# Binding a bacterial glycosyltransferase

A histidine sat among the nonpolar side chains of a helix on the target, a bacterial glycosyltransferase. All three helices of the starting design, a 67-residue minibinder, reached this one residue.

Target sequence: VDHPWLANPQGNVLVAAGRLAPWKGFADLIRAVRLLVDGGRDVRLLILGDGPLRAELEAQISVLDLGGNVQLVGYVANPLKYFSRAKVFVLSSFVEGLPNVLVEAMMCGCTPVSTNCPTGPVEVLEGGRFGYLVPVQDSGAMADAIGKALDSPTPKAMLDLAVQPFEETTVINRHFEVLGITGEGGA

Starting binder sequence: ITREELLALFDRYRERIRRAFGGDDEAARILFRVLISRALRSFEGAEDPDAYAEALVAFLESPNLYR

Here is the predicted structure of the unmutated complex.
């Protein structure tokens, strides 16, 4: 992907993805970026997706004078091209069932920062073992966690461990188990 | 459904994803893993293996690649 903010591999680029809807908490995340910039960090946030809150979030970015630090990229067909070039993935949601984008970002090498919303993120991160968990709607805690994630990224080996349940062979074998199909019994 | 038939369905689904993301094989592999994981979690509550198989086949043969 040719986004200018991703040109420097050493850059402090944060990425988030999802429908621009109230329960995704992007307003809280944008506020956290304001706090990071106030604290002296040169961070850039790319939000991938679109949705009903686009105009409101653009207005927030303008009011907070974050045009140089936050961009609503719009829908992208392959968000993994962004994840593979970013340092931190942020999930700011109030609620999540299956946090697929969190897993995708970790598979791409992002250090995860997530709210501890019900129920998936705490489970995926094993309570903070593989990344950073913060309370829902707490922009201060989120800013602190993003700062820590930039300073102390999750090692590659730990990200690999976190995504192990989603490995292809593991998942395919699980499908076979549910169907009663074993690897050696089928002949 | 047989093991061979199901493996063929997974292979065709993987290839559909690969073609949709031609030139980015890593992204295609990651998406495949996440999508079949979603299917597993979605269908684990099925009443019996036949209901599970029906749902899984429908998912793998769906013309839409869900994102």
């Amino acid at each position: 992907v040719d986004h200018p903010w991703l040109a420097n591999p050493q850059g402090n680029v944060l990425v988030a993805a999802g429908r621009l809807a109230p329960w995704k908490g992007f307003a809280d995340l944008i506020r956290a970026v304001r706090l990071l910039v106030d604290g002296g960090r040169d961070v850039r946030l790319l939000i991938l997706g679109d949705g009903p809150l686009r105009a409101e979030l653009e207005a927030q970015i303008s009011v907070l004078d974050l045009g140089g630090n936050v961009q609503l990229v719009g829908y992208v067909a392959n968000p993994l091209k962004y994840f593979s070039r970013a340092k931190v993935f942020v999930l700011s949601s109030f609620v999540e069932g299956l946090p697929n984008v969190l897993v995708e970002a970790m598979m791409c090498g992002c250090t995860p920062v997530s709210t501890n919303c019900p129920t998936g993120p705490v489970e995926v991160l094993e309570g903070g073992r593989f990344g950073y968990l913060v309370p829902v709607q707490d922009s201060g805690a989120m800013a602190d966690a993003i700062g820590k994630a930039l300073d102390s990224p999750t090692p590659k080996a730990m990200l690999d461990l976190a995504v192990q349940p989603f490995e292809e062979t593991t998942v395919i074998n699980r499908h076979f188990e549910v169907l009663g199909i074993t690897g050696e019994g089928g002949a | 459904i047989t093991r061979e038939e199901l493996l063929a369905l997974f292979d065709r689904y993987r290839e559909r994803i690969r073609r949709a993301f031609g030139g980015d094989d890593e992204a295609a592999r990651i998406l495949f893993r996440v999508l079949i994981s979603r299917a597993l979690r979605s269908f684990e509550g099925a009443e019996d293996p036949d209901a599970y198989a029906e749902a899984l086949v429908a998912f793998l043969e769906s013309p839409n690649l869900y994102r």

All structures and outcomes here came from computation, and none was measured in an experiment.

The histidine was the target's His175, flanked by Val171, Ile172, Phe176 and Leu179. The site continued past Glu168, Met107 and Glu104 to an edge formed by Asn78, Leu80 and Lys81. Each variant was built on the working design, the best one so far. Changed residues always belong to the binder, and the partners they touch to the target.

## The central helix and the Glu168 region

The first variant had asparagine in place of Asp24, valine in place of Ile36, serine in place of Arg38 and lysine in place of Arg41. From a loop, Asp24 had hydrogen-bonded to Asn78 and touched Lys81. On the central second helix, Ile36 had met Val171, Ile172 and His175, Arg38 had grazed Leu98 and Asn100, and Arg41 had rested on Leu98. In predicted binding, this was a step backward. Asn24 found no steady partner, Val36 fell short of Ile172, and the binder's Ala27 left Leu80. A loosened edge may explain the loss, though no change was isolated.

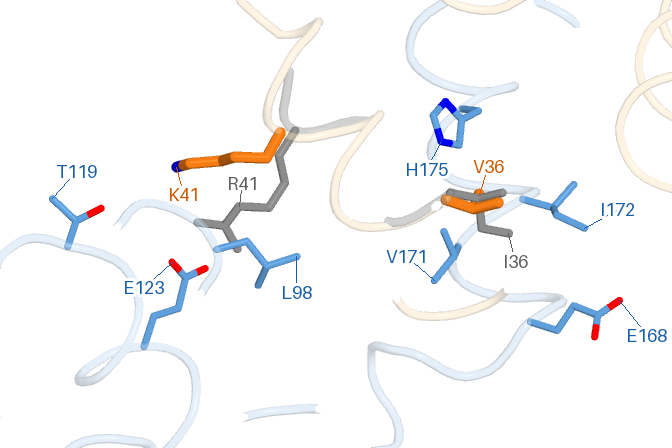
Valine in place of Ile36 and lysine in place of Arg41 near Val171, Ile172 and Leu98, with old side chains gray, new ones orange and target residues blue. The close-ups each come from a single predicted structure, whose polar contacts are dashed; some don't hold up in repeat predictions, and the text doesn't count them.

Next came tyrosine in place of Phe32, phenylalanine in place of Ile36, proline in place of Ala39 and aspartate in place of Arg67. The old residues had respectively touched Glu168, lain along the His175 helix, brushed His175 and formed a salt bridge with Glu104. With these changes, the binder was expected to bind far worse. No reliable complex emerged. Proline can disrupt a helix and aspartate could repel Glu104, but either cause is conjecture.

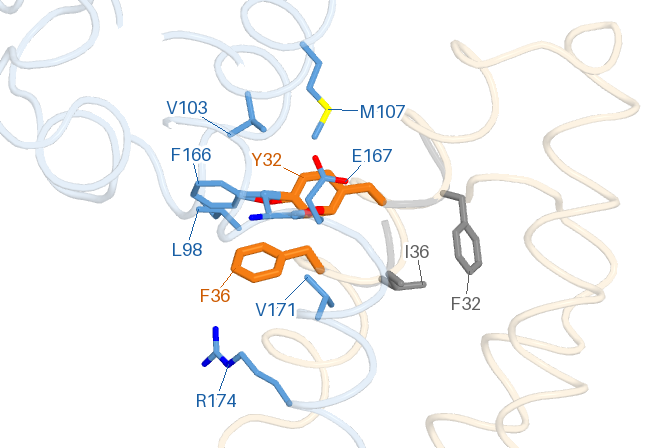
Phenylalanine in place of Ile36 and tyrosine in place of Phe32, with target residues including Met107, Phe166 and Val171.

Lysine was then put in place of Arg14, which had formed a salt bridge from the first helix to Glu168. This variant's computed binding was stronger, and it became the working design. Lys14 kept the bridge. Elsewhere in the binder, Leu31 gained Leu80 and Glu104 and Arg33 gained side-chain contact with Phe166, while Ala27 lost Leu80 and Ile36 lost Ile172. The smaller cation perhaps let the central helix settle differently.

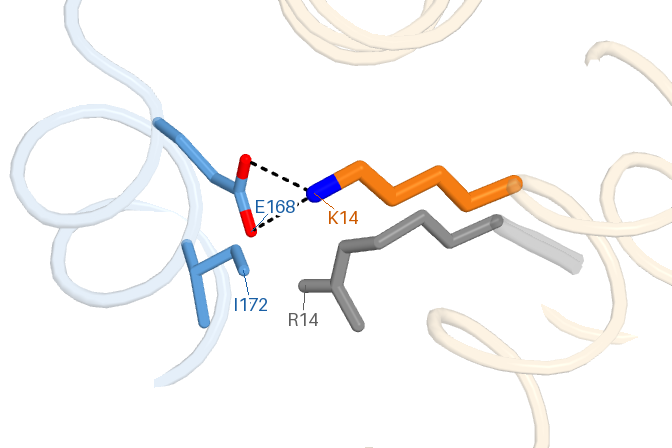
Lysine in place of Arg14, beside the target's Glu168 and Ile172.

## The Glu104 patch and its surroundings

Arginine in place of Leu31 was paired with alanine in place of Val34. Leu31 had touched Leu80 and Glu104, and Val34 had nestled among Asn100, Val103, Glu104 and Met107. The pair severely compromised predicted affinity. The binder could not be placed with confidence, possibly because too much nonpolar contact had been removed in this setting.

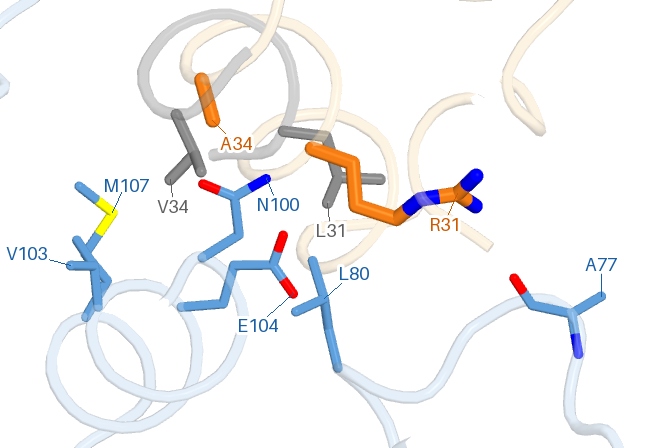
Alanine in place of Val34 and arginine in place of Leu31, laid onto the earlier design's pose near Leu80, Val103 and Glu104.

Another variant carried methionine in place of Ile1, alanine in place of Leu7, tyrosine in place of Phe10 and isoleucine in place of Phe32. Ile1 had only skimmed Ile181, but Leu7 had covered Phe176, Phe10 had met Ile172 and His175, and Phe32 had met Glu168 and Ile172. This set hurt modelled binding badly. Its position on the target was uncertain, plausibly because several hydrophobic contacts along one helix were disturbed at once.

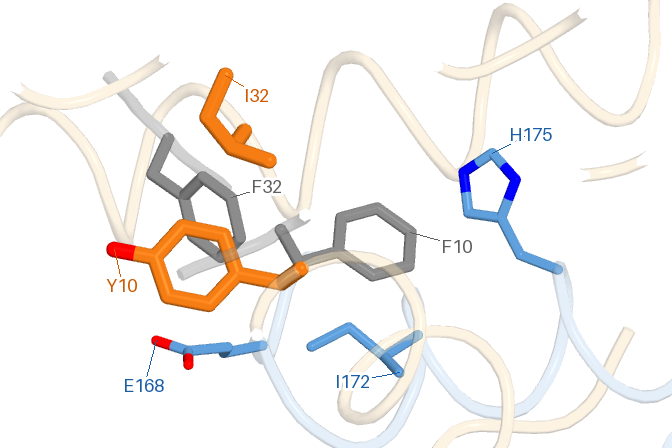
Tyrosine in place of Phe10 and isoleucine in place of Phe32, laid onto the earlier design's pose near Glu168, Ile172 and His175.

Arginine in place of Leu31 and alanine in place of Val34 returned, now with arginine in place of Glu26 and glycine in place of Arg38. Glu26 had lacked a steady partner, and Arg38 had lain at the fringe of Leu98 and Asn100. The combination seemed to help predicted binding, and all four changes were carried forward. Arg31 formed a salt bridge with Glu104, Ala34 touched Asn100 and Glu104, and the binder's Ala27 regained Leu80. Arg26 only brushed Ser84, Met107 and Cys108, and Gly38 remained marginal. Since the original pair had fared so poorly alone, one or both additions evidently mattered, though their faint contacts did not explain how.

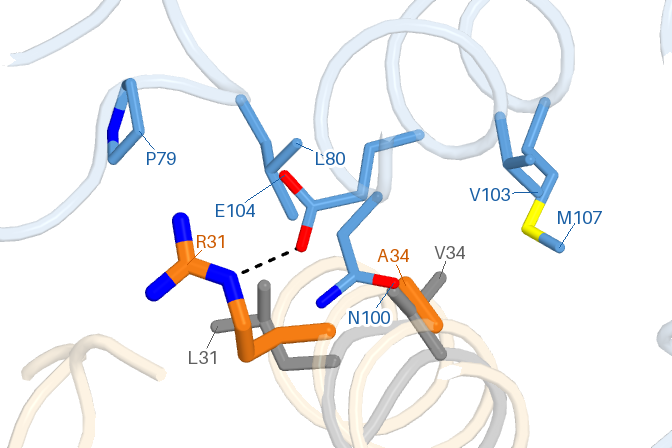
Alanine in place of Val34 and arginine in place of Leu31, with the target's Leu80, Asn100, Glu104 and Met107.

## The edge around Asn78

Isoleucine was tried in place of Ala27, which had rested against Leu80 near the start of the central helix. For predicted binding, this was a large setback. Ile27 reached both Asn78 and Leu80, but the binder's Phe21 lost Ala77 and its Asp24 lost the hydrogen bond to Asn78. A branched, nonpolar side chain may have displaced its neighbors from this partly polar edge.

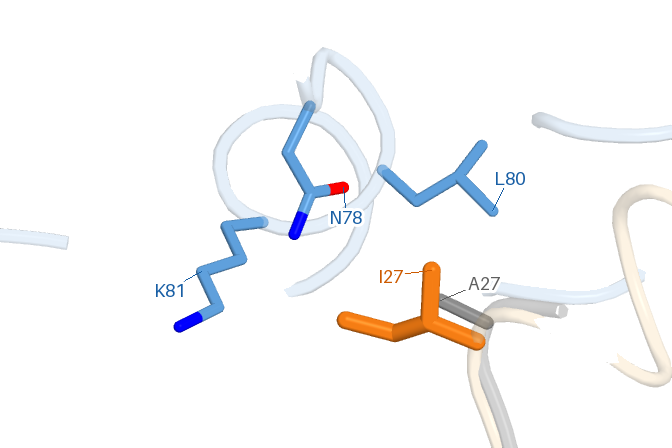
Isoleucine in place of Ala27, near the target's Asn78, Leu80 and Lys81.

The following variant had aspartate in place of Phe21 and valine in place of Ile30. Phe21 had covered Ala77 and Asn78, while Ile30 had sat among Leu80, Glu104 and Met107. So altered, the binder was expected to bind much more weakly. Val30 kept the same partners, but Asp21 hardly reached its own, and new contacts from the binder's Arg31 to Pro79 and the Ala77 backbone did not compensate. Losing the ring was a likely cause, although the shorter valine may have contributed.

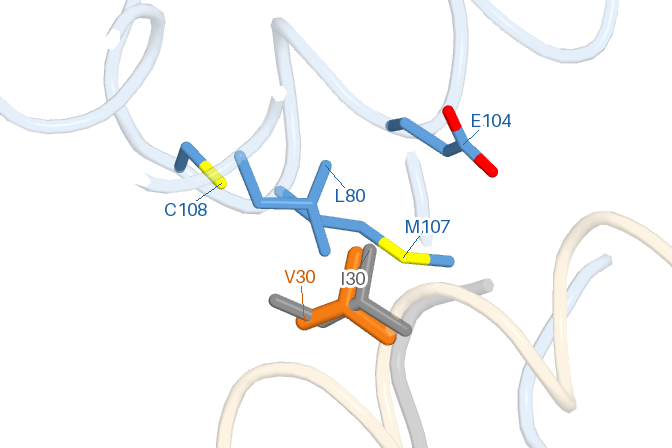
Valine in place of Ile30, among the target's Leu80, Glu104, Met107 and Cys108.

## The His175 helix and contacts across the site

Tyrosine in place of Phe10 was then tested alone, at the ring that had touched Ile172 and His175. Computed binding was far weaker than the working design's. Tyr10 retained Ile172 but lost His175. The added hydroxyl probably fitted poorly in this largely nonpolar space.

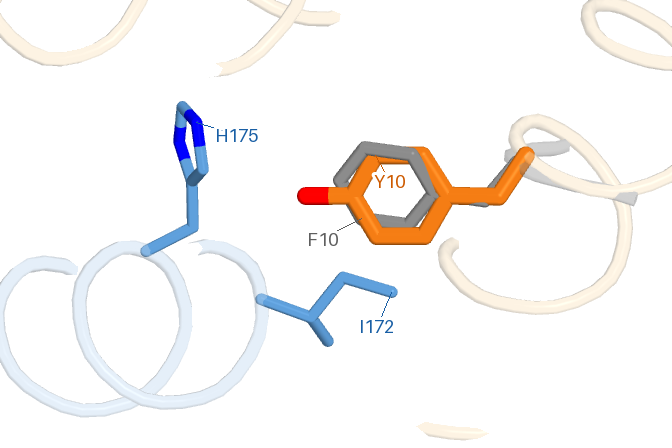
Tyrosine in place of Phe10, beside the target's Ile172 and His175.

Histidine in place of Phe10 put a smaller, polar ring between the same partners. The change sharply reduced predicted affinity. His10 also kept only Ile172, although the binder's Ile36 gained Ile172 and its Leu40 gained Val171. With both a larger and a smaller polar ring losing His175, the position appeared to favor phenylalanine's shape and nonpolar character.

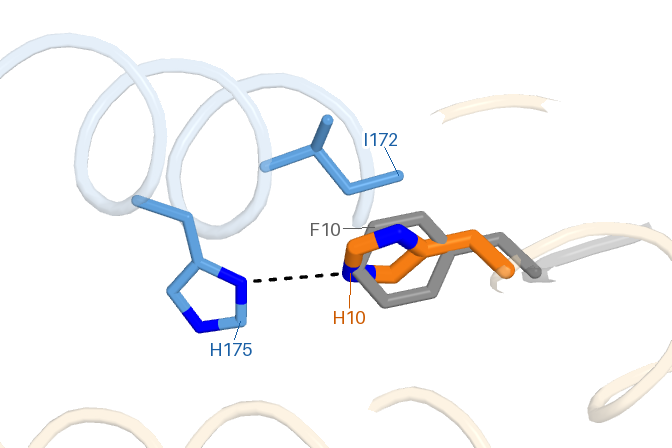
Histidine in place of Phe10, beside the target's Ile172 and His175.

Glycine in place of Phe10 came with tryptophan in place of Ile30, asparagine in place of Ala34 and serine in place of Ala39. Besides the ring's contacts, this altered those of Ile30 with Leu80, Glu104 and Met107, of Ala34 with Asn100 and Glu104, and of Ala39, faintly, with His175. The set did great harm to modelled binding. No dependable bound arrangement was found. Glycine may have left a cavity while tryptophan crowded its pocket, but their effects could not be separated.

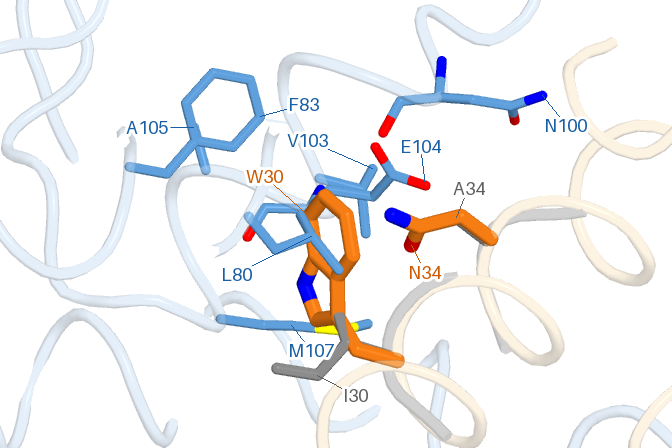
Tryptophan in place of Ile30 and asparagine in place of Ala34, laid onto the earlier design's pose near Leu80, Asn100, Glu104 and Met107.

Phenylalanine went in place of Leu6, a first-helix residue that had touched Phe176. The change seemed to do essentially nothing to predicted binding and was not kept. Phe6 additionally reached Leu179 and Ile181, suggesting that this end of the site had spare room but offered little reward for filling it.

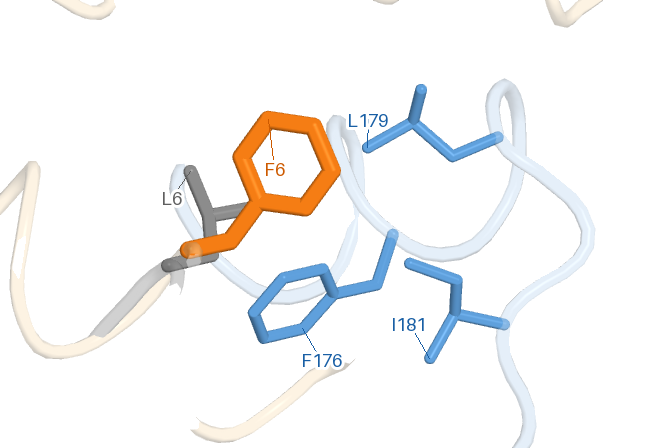
Phenylalanine in place of Leu6, with the target's Phe176, Leu179 and Ile181.

Valine in place of Asp24 was combined with lysine in place of Arg31, phenylalanine in place of Tyr52 and threonine in place of Arg67. Asp24 had hydrogen-bonded to Asn78, Arg31 had paired with Glu104, and Arg67 had grazed Asn100. Tyr52, on the third helix, had hydrogen-bonded to His175 and leaned on Val178 and Leu179. In computed binding, the variant fell far behind. It yielded no trustworthy complex, perhaps because hydrogen-bonding groups vanished from both ends of the interface.

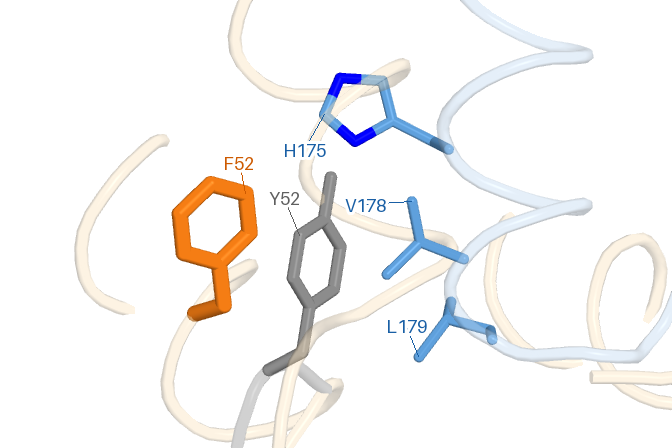
Phenylalanine in place of Tyr52, laid onto the earlier design's pose beside His175, Val178 and Leu179.

Leucine was placed at two peripheral positions, in place of Ile1 and of Ala53, which had just reached Ile181 and Leu179 respectively. The binder was expected to bind about equally well, and the working design stayed as it was. Leu53 settled against Leu179, while Leu1 had no lasting partner. Contact at this rim apparently mattered little, unless the two effects cancelled.

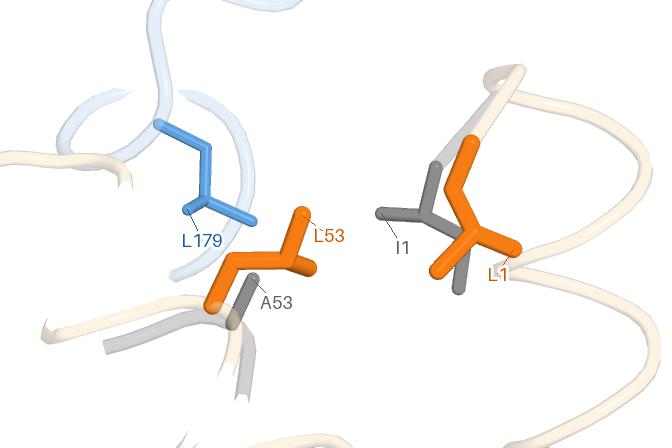
Leucine in place of Ala53 and of Ile1, with the target's Leu179.

## The surface around Leu80

Phenylalanine was tried in place of Arg31, the salt-bridge partner of Glu104. This variant's predicted binding was much weaker. Phe31 touched Leu80 and Glu104, and the binder's Ile30 gained Cys108, but the charge pair was gone. Leucine had served here earlier, so the bridge may have become important only alongside the other changes, such as alanine in place of Val34. The rigid ring may also have fitted poorly.

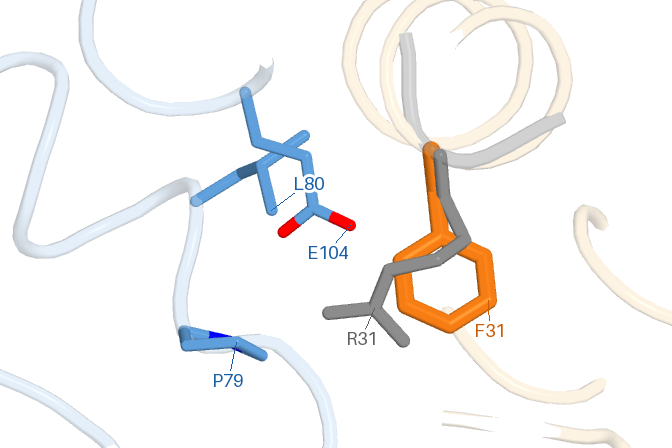
Phenylalanine in place of Arg31, near the target's Pro79, Leu80 and Glu104.

Aspartate in place of Ala27 was paired with serine in place of Leu35. Ala27 had touched Leu80, and Leu35 had been in slight contact with Asn100. The pair boosted predicted affinity and was kept. Asp27 retained Leu80, hydrogen-bonded to Asn78 and formed a salt bridge with Lys81. The binder's Asp24 traded its bond to Asn78 for a bridge to Lys81, while Ser35 stayed marginal. Unlike isoleucine, aspartate could satisfy the edge's polar groups, making it the likelier contributor, although it was never tested alone.

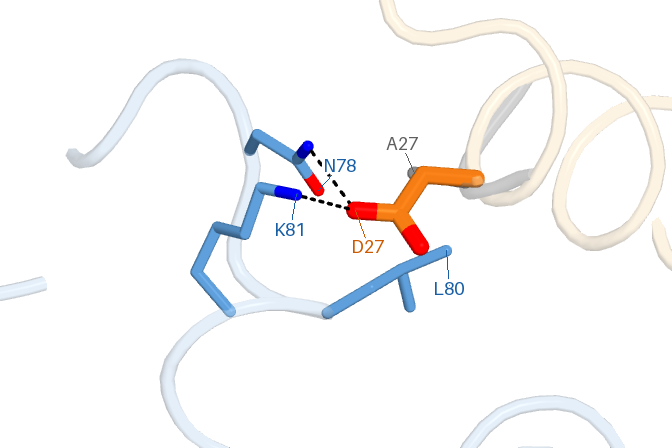
Aspartate in place of Ala27, with the target's Asn78, Leu80 and Lys81.

## The whole interface

That last variant was the best overall, with a confidently modelled interface and far better predicted binding than the start. It carried Lys14, Arg26, Asp27, Arg31, Ala34, Ser35 and Gly38.

Final binder sequence: ITREELLALFDRYKERIRRAFGGDDRDARIRFRASISGALRSFEGAEDPDAYAEALVAFLESPNLYR

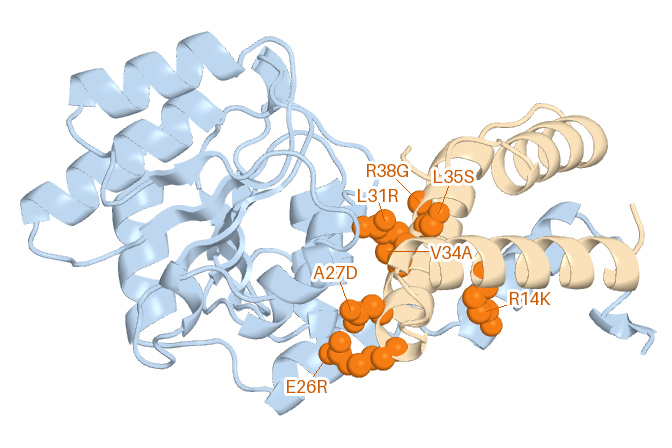
The final complex, with the target pale blue, the binder pale orange and side chains that differ from the start as orange spheres.

The predictions favored a hydrophobic center with matched charges around it. Along the target's His175 helix, the clearest preference was for phenylalanine at binder position 10. The binder's Leu7, Phe32, Ile36 and hydrogen-bonding Tyr52 supported it, although none was changed alone. Across the site, the binder's Ile30 supplied nonpolar contact with Leu80 and Met107, and its Phe21 covered Ala77 and Asn78.

The favored charges were lysine at position 14 facing Glu168, arginine at 31 facing Glu104, and aspartates at 24 and 27 beside Lys81. Arg31 and Ala34 were favored only in company with Arg26 and Gly38. In the final model, the binder's Arg33 and Arg41 also paired with Glu167 and Glu123. Extra bulk near the target's Leu179 brought no predicted gain, and the changes to avoid were polar rings at binder position 10, a branched hydrophobe at 27 and phenylalanine in place of Arg31.